# Tuning a minibinder against a c-type cytochrome

The target is a c-type cytochrome from Cystobacterineae.

Target sequence: MSRLLRWTAVLSCSAALALVGCGDDDDDGPGDGNEVACPPAGTALTEQNFGRPFLDAYCTRCHASTRTGAARNGAPPGLDWDQLAVVRANAARINEAAGAQADGSVNQEMPPNDPRPMDAERRNLAEWLACGAP

Starting binder sequence: SREELERLFDAIMEQVREGAAASRNDPEGRERYKATLREGIARLEAMGTDEPYFKFMLAMLKAMLAQ

This is the structural model for those sequences.
């Protein structure tokens, strides 16, 4: 007797759970669940020793508040990495386009043209951004 | 070569990260961190490549040492 009642309840719950499990999570978490975390001890990377030189070498030729129209080469308005506050506000987006993942693989969508960073520079970008772009 | 430069810089950065972690409240750790930076700089200078990324990496390590 009790076993038949348990089976009926389970069947009802299973159907509902299956529909909930169809949630759109092509996101393996933010960035696919493989995102670089800021090390517990922090980072030695700063805007001065890394971030500004990196952004100026690879990014602000298009992503700069001083560039307009065609000079932006398709960079969306307001995505201006010459402004540190804007970089900090967009850290996840920047890393997903140009940085790296926790397993050491690199994200290579940006920049679309040479010069492009070395993989090790992309890993540094990911760490610097993960620690709040200090 | 570029491949050798990438491997060397990756190795240097691994040591730099460990040294930076050790330097936060440890005077001996801070000295090891500076020694790691000096060694990395010397290894890059000895390599002496014309790769455009070489100057950036060298300048970055020197800036870290100056802090």
């Amino acid at each position: 007797m009790s076993r038949l009642l348990r089976w009926t309840a389970v069947l009802s719950c299973s159907a509902a759970l299956a529909l909930v499990g169809c949630g759109d999570d092509d996101d393996d978490g933010p960035g696919d669940g493989n995102e670089v975390a800021c090390p517990p001890a922090g980072t030695a990377l700063t805007e001065q020793n890394f971030g500004r030189p990196f952004l100026d070498a690879y990014c602000t030729r298009c992503h700069a508040s001083t560039r307009t129209g065609a000079a932006r080469n398709g960079a969306p308005p307001g995505l201006d990495w010459d402004q540190l506050a804007v970089v900090r506000a967009n850290a996840a987006r920047i890393n997903e386009a140009a940085g790296a993942q926790a397993d050491g693989s690199v994200n290579q969508e940006m920049p679309p043209n040479d010069p492009r960073p070395m993989d090790a520079e992309r890993r540094n970008l990911a760490e610097w951004l993960a620690c709040g772009a200090p | 070569s570029r491949e050798e430069l990438e491997r060397l810089f990756d190795a240097i950065m691994e040591q730099v990260r460990e040294g930076a972690a050790a330097s936060r409240n440890d005077p001996e750790g801070r000295e090891r961190y500076k020694a790691t930076l000096r060694e990395g700089i010397a290894r890059l200078e000895a390599m002496g490549t014309d790769e455009p990324y070489f100057k950036f990496m060298l300048a970055m390590l020197k800036a870290m040492l100056a802090q």

Every structure and outcome here comes from computation, and none has been measured.

## Helices 1 and 3 and their surroundings

Here's my read on the binder mutant A21→L/Y33→W/F56→W: a large predicted loss in affinity. Binder A21 and Y33 only graze the target, whereas F56 nestles against target F50, P53, F54 and E121. Tryptophan may be too bulky for that site, but the mutant has no reliable placement and three mutations share the blame. The starting design remains the current lead.

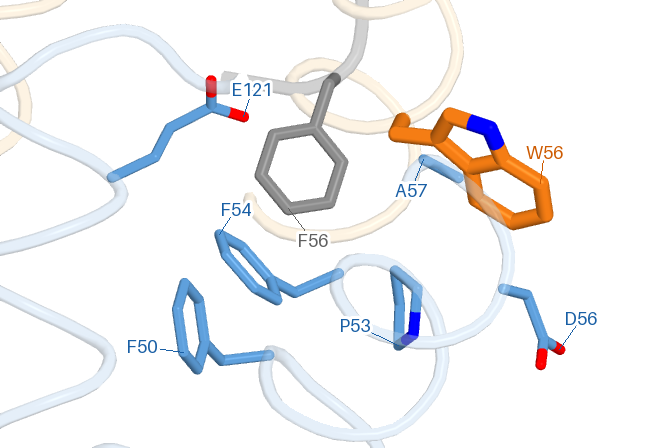
Binder F56→W near target F50, P53, F54 and E121, with the old side chain gray, the new one orange and target residues blue. Throughout, dashed lines are the polar contacts of just the one model drawn; the text goes by what most predictions agree on, which may be fewer bonds.

Relative to the current lead, E18→V/E39→R makes a much poorer predicted binder. Neither glutamate, on binder helices 1 and 2 respectively, holds a steady contact with the target, yet the mutant finds no dependable binding position. The contacts don't explain this one.

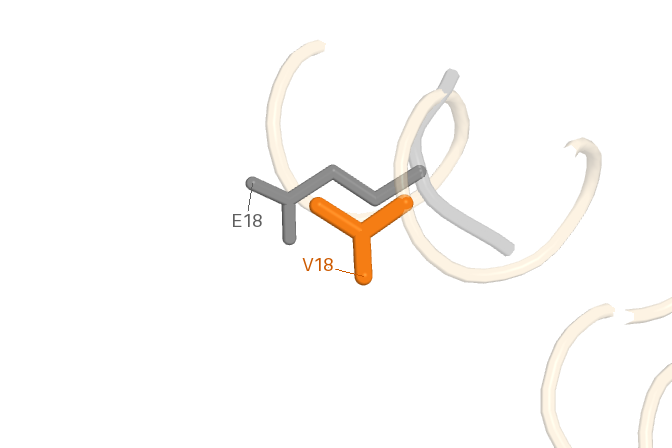
Binder E18→V laid onto the earlier design's pose, with no target residue close enough to draw.

In simulations of the complex, the F9→Y mutant is predicted to bind less favorably than the current lead. Binder F9, on helix 1, rests against target A120. Tyrosine adds only a hydroxyl, but burying a polar group without a partner is costly. That may be the trouble here, though the mutant's placement is uncertain.

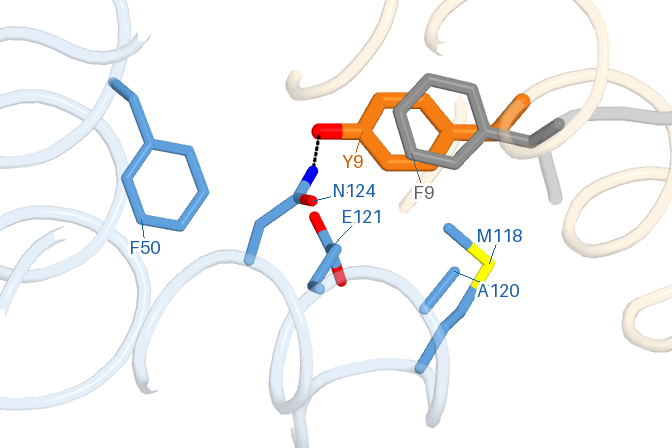
Binder F9→Y with target F50, M118, A120, E121 and N124.

With F9→N/M64→E/Q67→Y in place, the target is predicted to be engaged far worse than by the current lead. Besides the ring at binder position 9, this removes M64, which lies against target A44, L45 and N49. The binder's terminal Q67 makes only glancing contact. No clear complex emerges, plausibly because two greasy contact residues have turned polar.

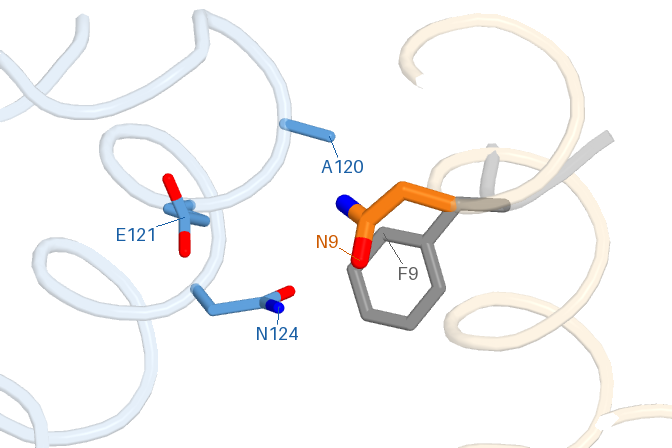
Binder F9→N with target A120, E121 and N124.

## Along the target's A41 to N49 stretch

What A21→M produces is essentially unaltered predicted binding. On binder helix 1, alanine just brushes target A41, and the longer methionine settles against it. Meanwhile, binder R24 loses both its packing and its backbone hydrogen bond with that same residue. One contact seems to be traded for another, and the mutation is not kept.

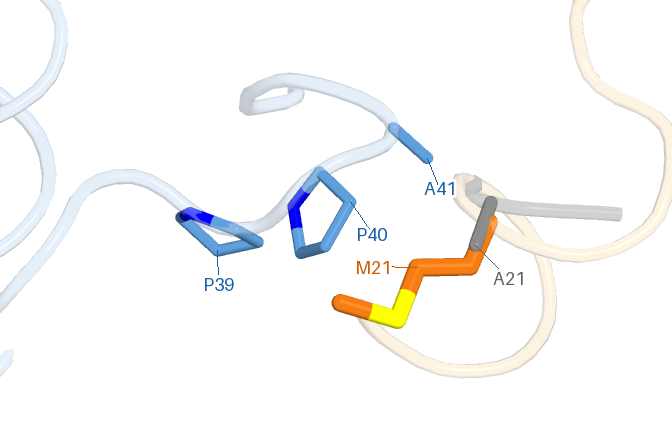
Binder A21→M with target P39, P40 and A41.

My read on M64→L is a large drop in predicted affinity. The swap looks conservative, but leucine branches where methionine is long and flexible. Reaching from binder helix 3 across target A44, L45 and N49 may require methionine's shape, although the mutant cannot be placed well enough to confirm it.

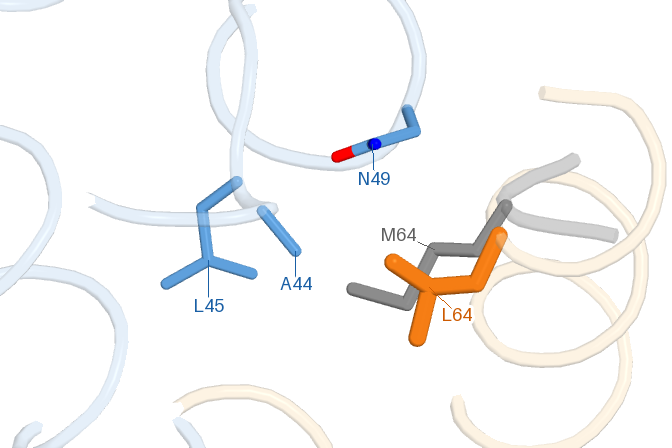
Binder M64→L laid onto the earlier design's pose, with target A44, L45 and N49.

## Helix 1 and the aromatic contacts

Compared with the current lead, F9→Y/E18→V is predicted to be a poorer binder. Binder F9 contacts target A120, while binder E18 has no steady partner, and the mutant's position is unresolved. The result resembles F9→Y alone, so the tyrosine could be enough to account for it.

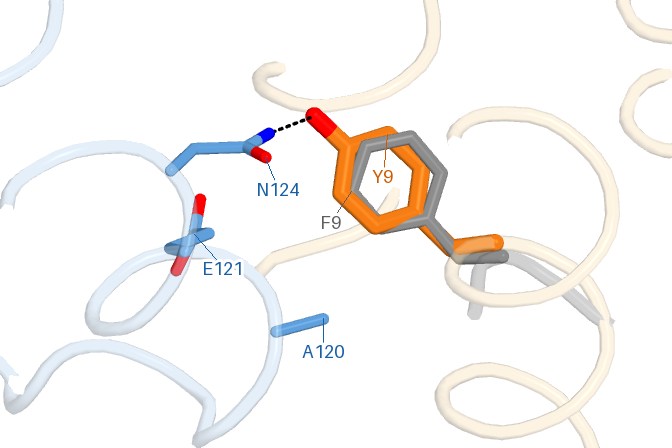
Binder F9→Y with target A120, E121 and N124.

In the modelled complex, F9→Y/Q15→E is expected to bind less favorably than the current lead. Binder Q15, also on helix 1, makes no lasting target contact, and again the mutant lacks a trustworthy fit. Suspicion falls on the recurring hydroxyl, added to a ring that otherwise meets the nonpolar side chain of target A120.

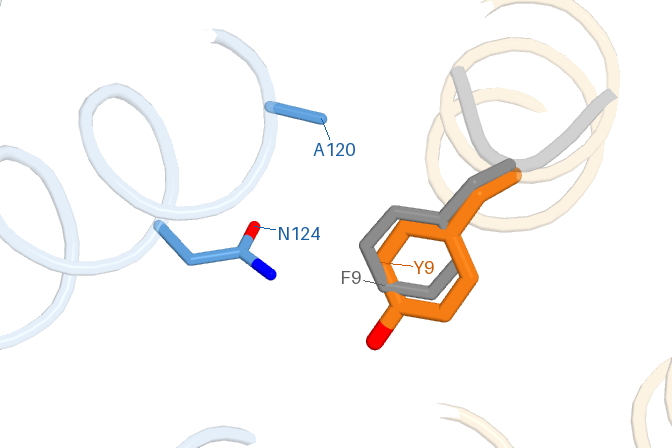
Binder F9→Y laid onto the earlier design's pose, with target A120 and N124.

With E6→Q/F56→Y in place, computed engagement is far worse than the current lead's. Binder E6 leans on target M118 but sits near the like-charged D119, so glutamine should in principle ease a repulsion. Tyrosine at binder position 56, however, adds bulk and polarity beside target F50, P53 and F54. I suspect the tyrosine, but there is neither a reliable structure nor a single mutant to settle it.

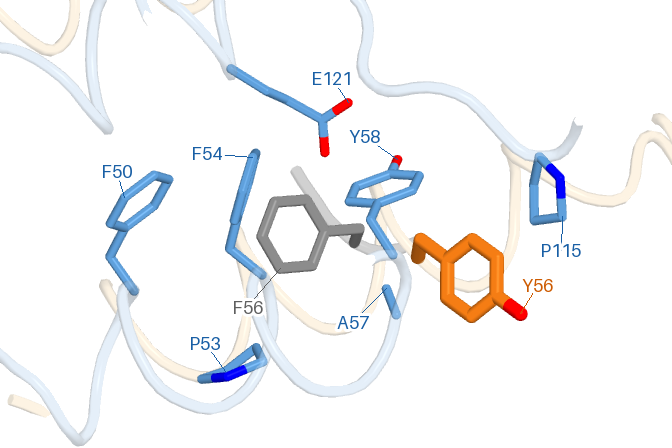
Binder F56→Y with target F50, P53, F54, Y58 and E121.

## Salt bridges and backbone hydrogen bonds

D10→E/R24→V produces much weaker predicted binding. Binder D10 forms a salt bridge with target R123, and R24, in a binder loop, hydrogen bonds to the backbone of target A41. Glutamate keeps the charge but changes the reach, while valine's side chain cannot donate a hydrogen bond. Either could explain why no convincing complex appears.

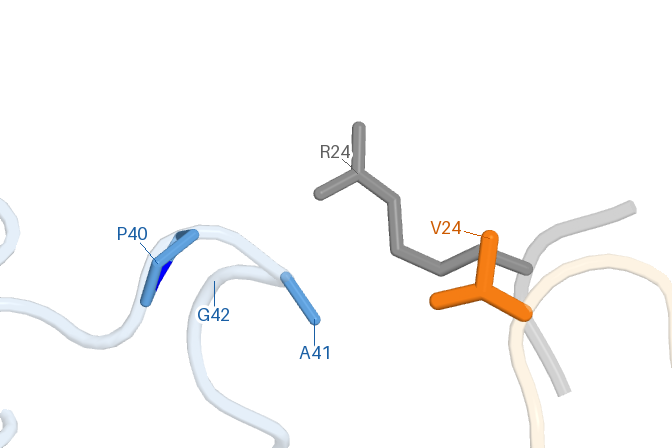
Binder R24→V with target P40, A41 and G42.

I read R24→G/A63→K as a large loss in expected affinity. Glycine removes the side chain that holds target A41, and lysine puts a long, charged group where the binder's small A63 fits against target N49. A lost anchor and crowding are both plausible, and the uncertain placement can't separate them.

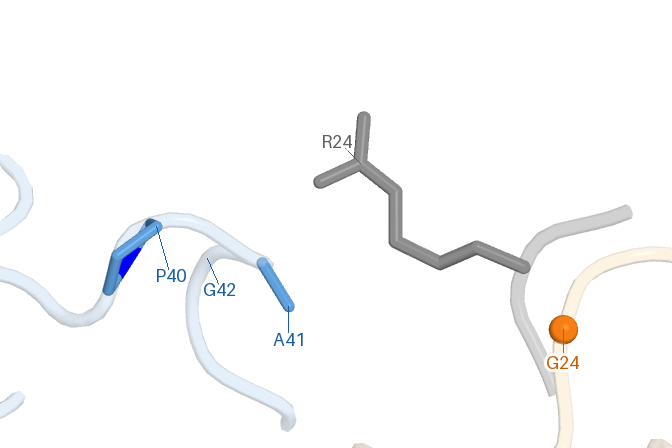
Binder R24→G laid onto the earlier design's pose, with target P40, A41 and G42.

Relative to the current lead, R17→W/Y33→R/Y53→E makes a far poorer binder in the predictions. Binder R17 hydrogen bonds to target N124 and pairs with the charge of E127, a salt bridge tryptophan cannot make. Binder Y53 touches target Y58 and M118 and bonds to the R116 backbone, while binder Y33 hardly reaches the target. Disturbing two well-connected positions together probably leaves the mutant without a settled fit.

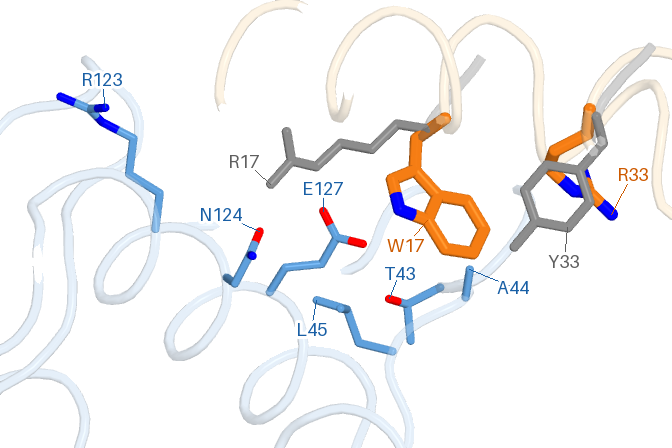
Binder R17→W/Y33→R laid onto the earlier design's pose, with target A44, R123, N124 and E127.

In simulations, the E6→P mutant is predicted to bind less favorably than the current lead. Proline removes the negative charge near target D119, but it also replaces a side chain resting on target M118 and lacks the backbone NH that helices use for hydrogen bonding. Distortion of binder helix 1 is a reasonable guess, since no firm placement is available.

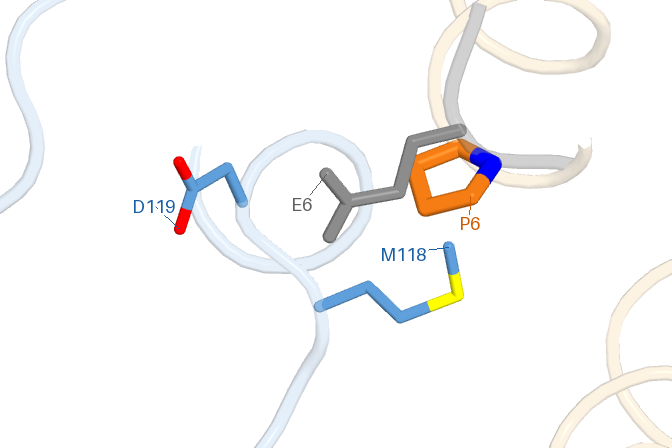
Binder E6→P laid onto the earlier design's pose, with target M118 and D119.

With M13→Y/A21→L/Y33→F in place, the modelled target is engaged about as well as by the current lead. Where binder M13 only skims the surface, tyrosine presses against target L45, N124 and E127 and hydrogen bonds to E127. Binder L21 reaches target A41 and T43, and binder F9 picks up target M118, while binder F33 has no steady partner.

In exchange, binder R17 loses its hydrogen bond to target N124, and binder R24 and Y53 stop packing against target A41 and Y58, respectively. Gains and losses appear to cancel, and the starting design stays the current lead.

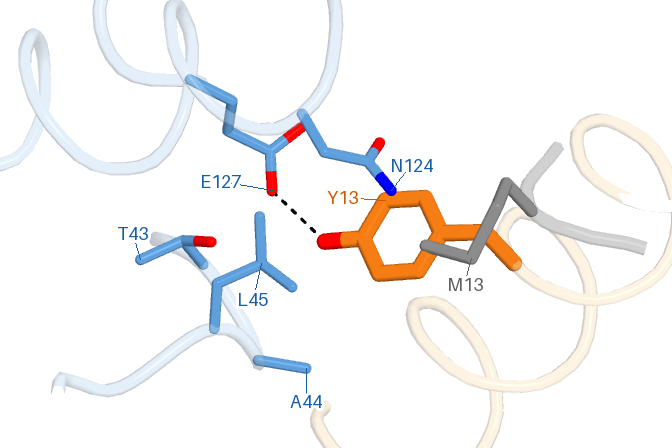
Binder M13→Y with target T43, A44, L45, N124 and E127.

## Helix 3 and the target's N49 to Y58 face

What R17→V/F56→P produces is weaker computed binding. Valine cannot replace the binder arginine's polar links to target N124 and E127. Proline removes the ring lying against target F50, P53 and F54, and may also strain binder helix 3. The mutant has no well-defined position, and either change could be responsible.

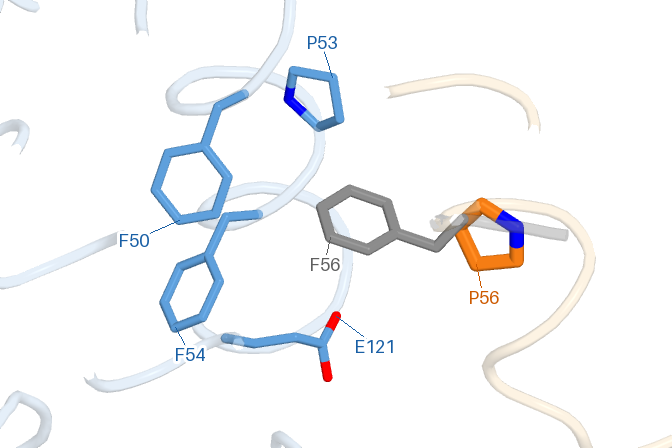
Binder F56→P laid onto the earlier design's pose, with target F50, P53, F54 and E121.

Here's my read on P52→L/F56→L: a large predicted gain in affinity. Binder P52 has no steady target contact, but leucine there reaches target A57, Y58 and P115. Binder L56 keeps target P53 and exchanges F50, F54 and E121 for A57 and Y58. The two leucines, a helical turn apart, seem to cover one hydrophobic patch together, though neither is tested alone.

The rest of the interface adjusts. Binder R2 and F9 gain contact with target M118, and binder M13 with target N124. Binder Y53 lets go of target Y58 and the R116 backbone, and binder M57 leaves target M118. This mutant becomes the current lead.

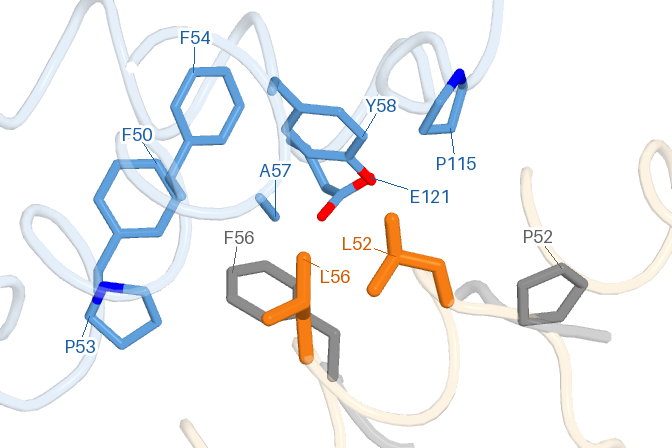
Binder P52→L/F56→L with target F50, P53, A57, Y58 and P115.

Relative to that lead, Q15→E/E39→R/Q67→E makes a better predicted binder. At the binder's C-terminus, Q67 only brushes target T46, Q48 and N49, whereas glutamate, a good acceptor, hydrogen bonds to N49. Binder positions 15 and 39 still make no steady contact, and binder M64 loses its contact with target L45. The new bond is the most visible explanation, but the other charge changes may contribute. All three mutations join the current lead.

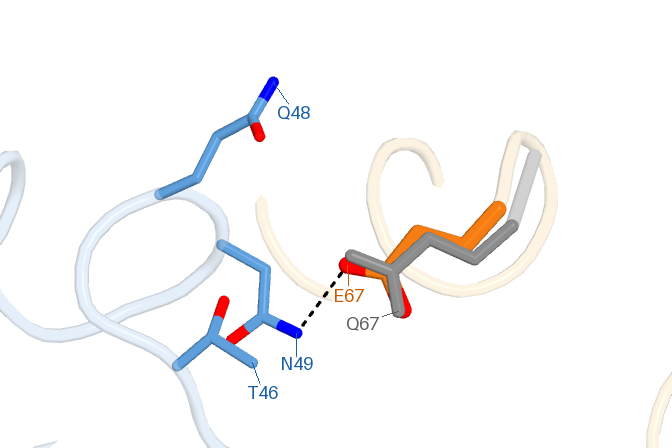
Binder Q67→E with target T46, Q48 and N49.

In the simulated complex, M60→E is predicted to bind less favorably than the current lead. Binder M60 lies against target N49 and F50, while glutamate keeps F50 and hydrogen bonds to target N124. Binder E6 gains a salt bridge to target R123, and binder M57 and M64 pick up target E121 and L45, respectively, but binder R2 loses its bond to the target P117 backbone. Tucking a charge against a phenylalanine probably costs more than the new contacts repay, and methionine stays.

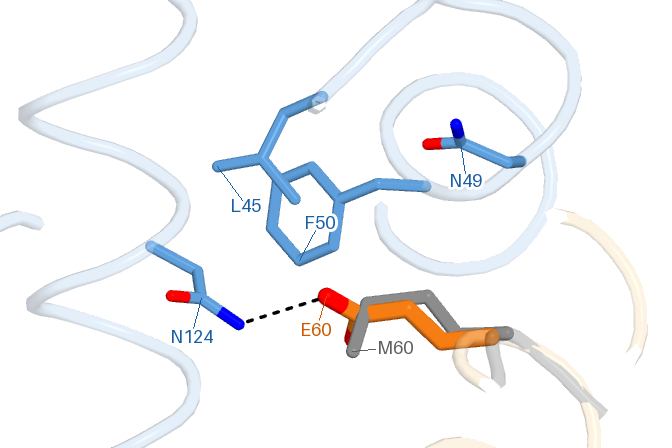
Binder M60→E with target L45, N49, F50 and N124.

With Y53→P in the binder, the target is predicted to be engaged better than by the current lead. Tyrosine and proline both rest on target M118, so the contacts don't explain the gain. Position 53 is near the start of helix 3, where proline is often tolerated and might stiffen the backbone in a useful shape. The mutation is kept.

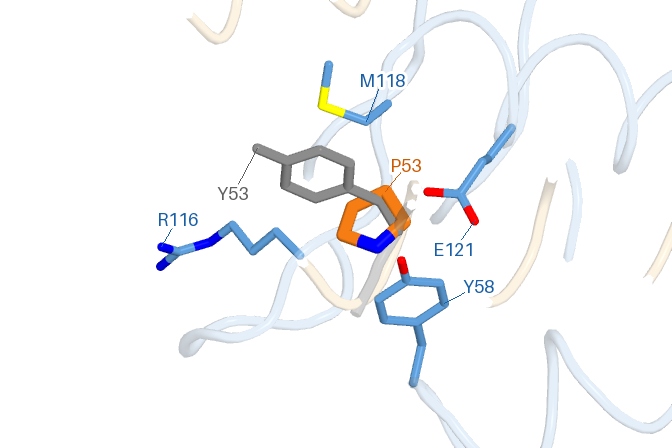
Binder Y53→P with target Y58, R116, M118 and E121.

## The whole interface

The best design overall carries Q15→E/E39→R/P52→L/Y53→P/F56→L/Q67→E. It is predicted to bind far better than the starting design, with a confidently modelled interface.

Final binder sequence: SREELERLFDAIMEEVREGAAASRNDPEGRERYKATLRRGIARLEAMGTDELPFKLMLAMLKAMLAE

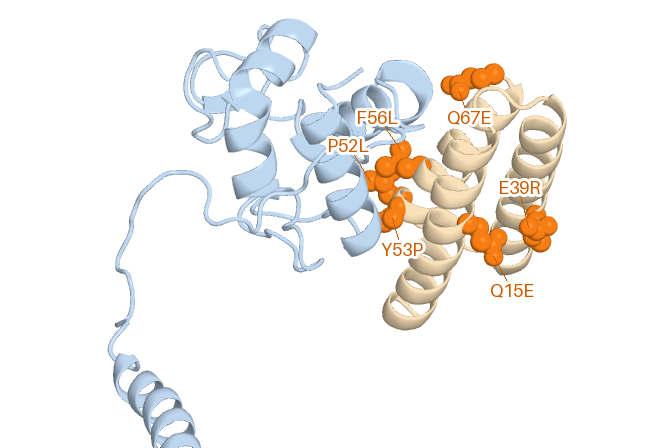
The final complex, with the target pale blue, the binder pale orange and side chains that differ from the start as orange spheres.

The predictions favor a nonpolar face on binder helix 3: leucines at 52 and 56 against target A57 and Y58, proline at 53 against target M118, and methionine at 60 against target F50. A small A63 and a flexible M64 continue that binder face over target N49. On helix 1, they favor phenylalanine at 9 against target M118 and A120, with binder R2, L5 and E6 also gathered around M118.

Polar partners complete the modelled interface. Binder D10 pairs with target R123, binder R17 with target N124 and E127, binder R24 with the target A41 backbone, and binder E67 with target N49. The evidence for these is softer, since each was changed only alongside other mutations.

The predictions disfavor tyrosine at binder position 9, proline at 6, glutamate at 60 and leucine at 64, and probably larger aromatics at 56. Extra contacts are not enough by themselves: bigger side chains at 13 and 21 bring no predicted gain when neighboring contacts are lost in return.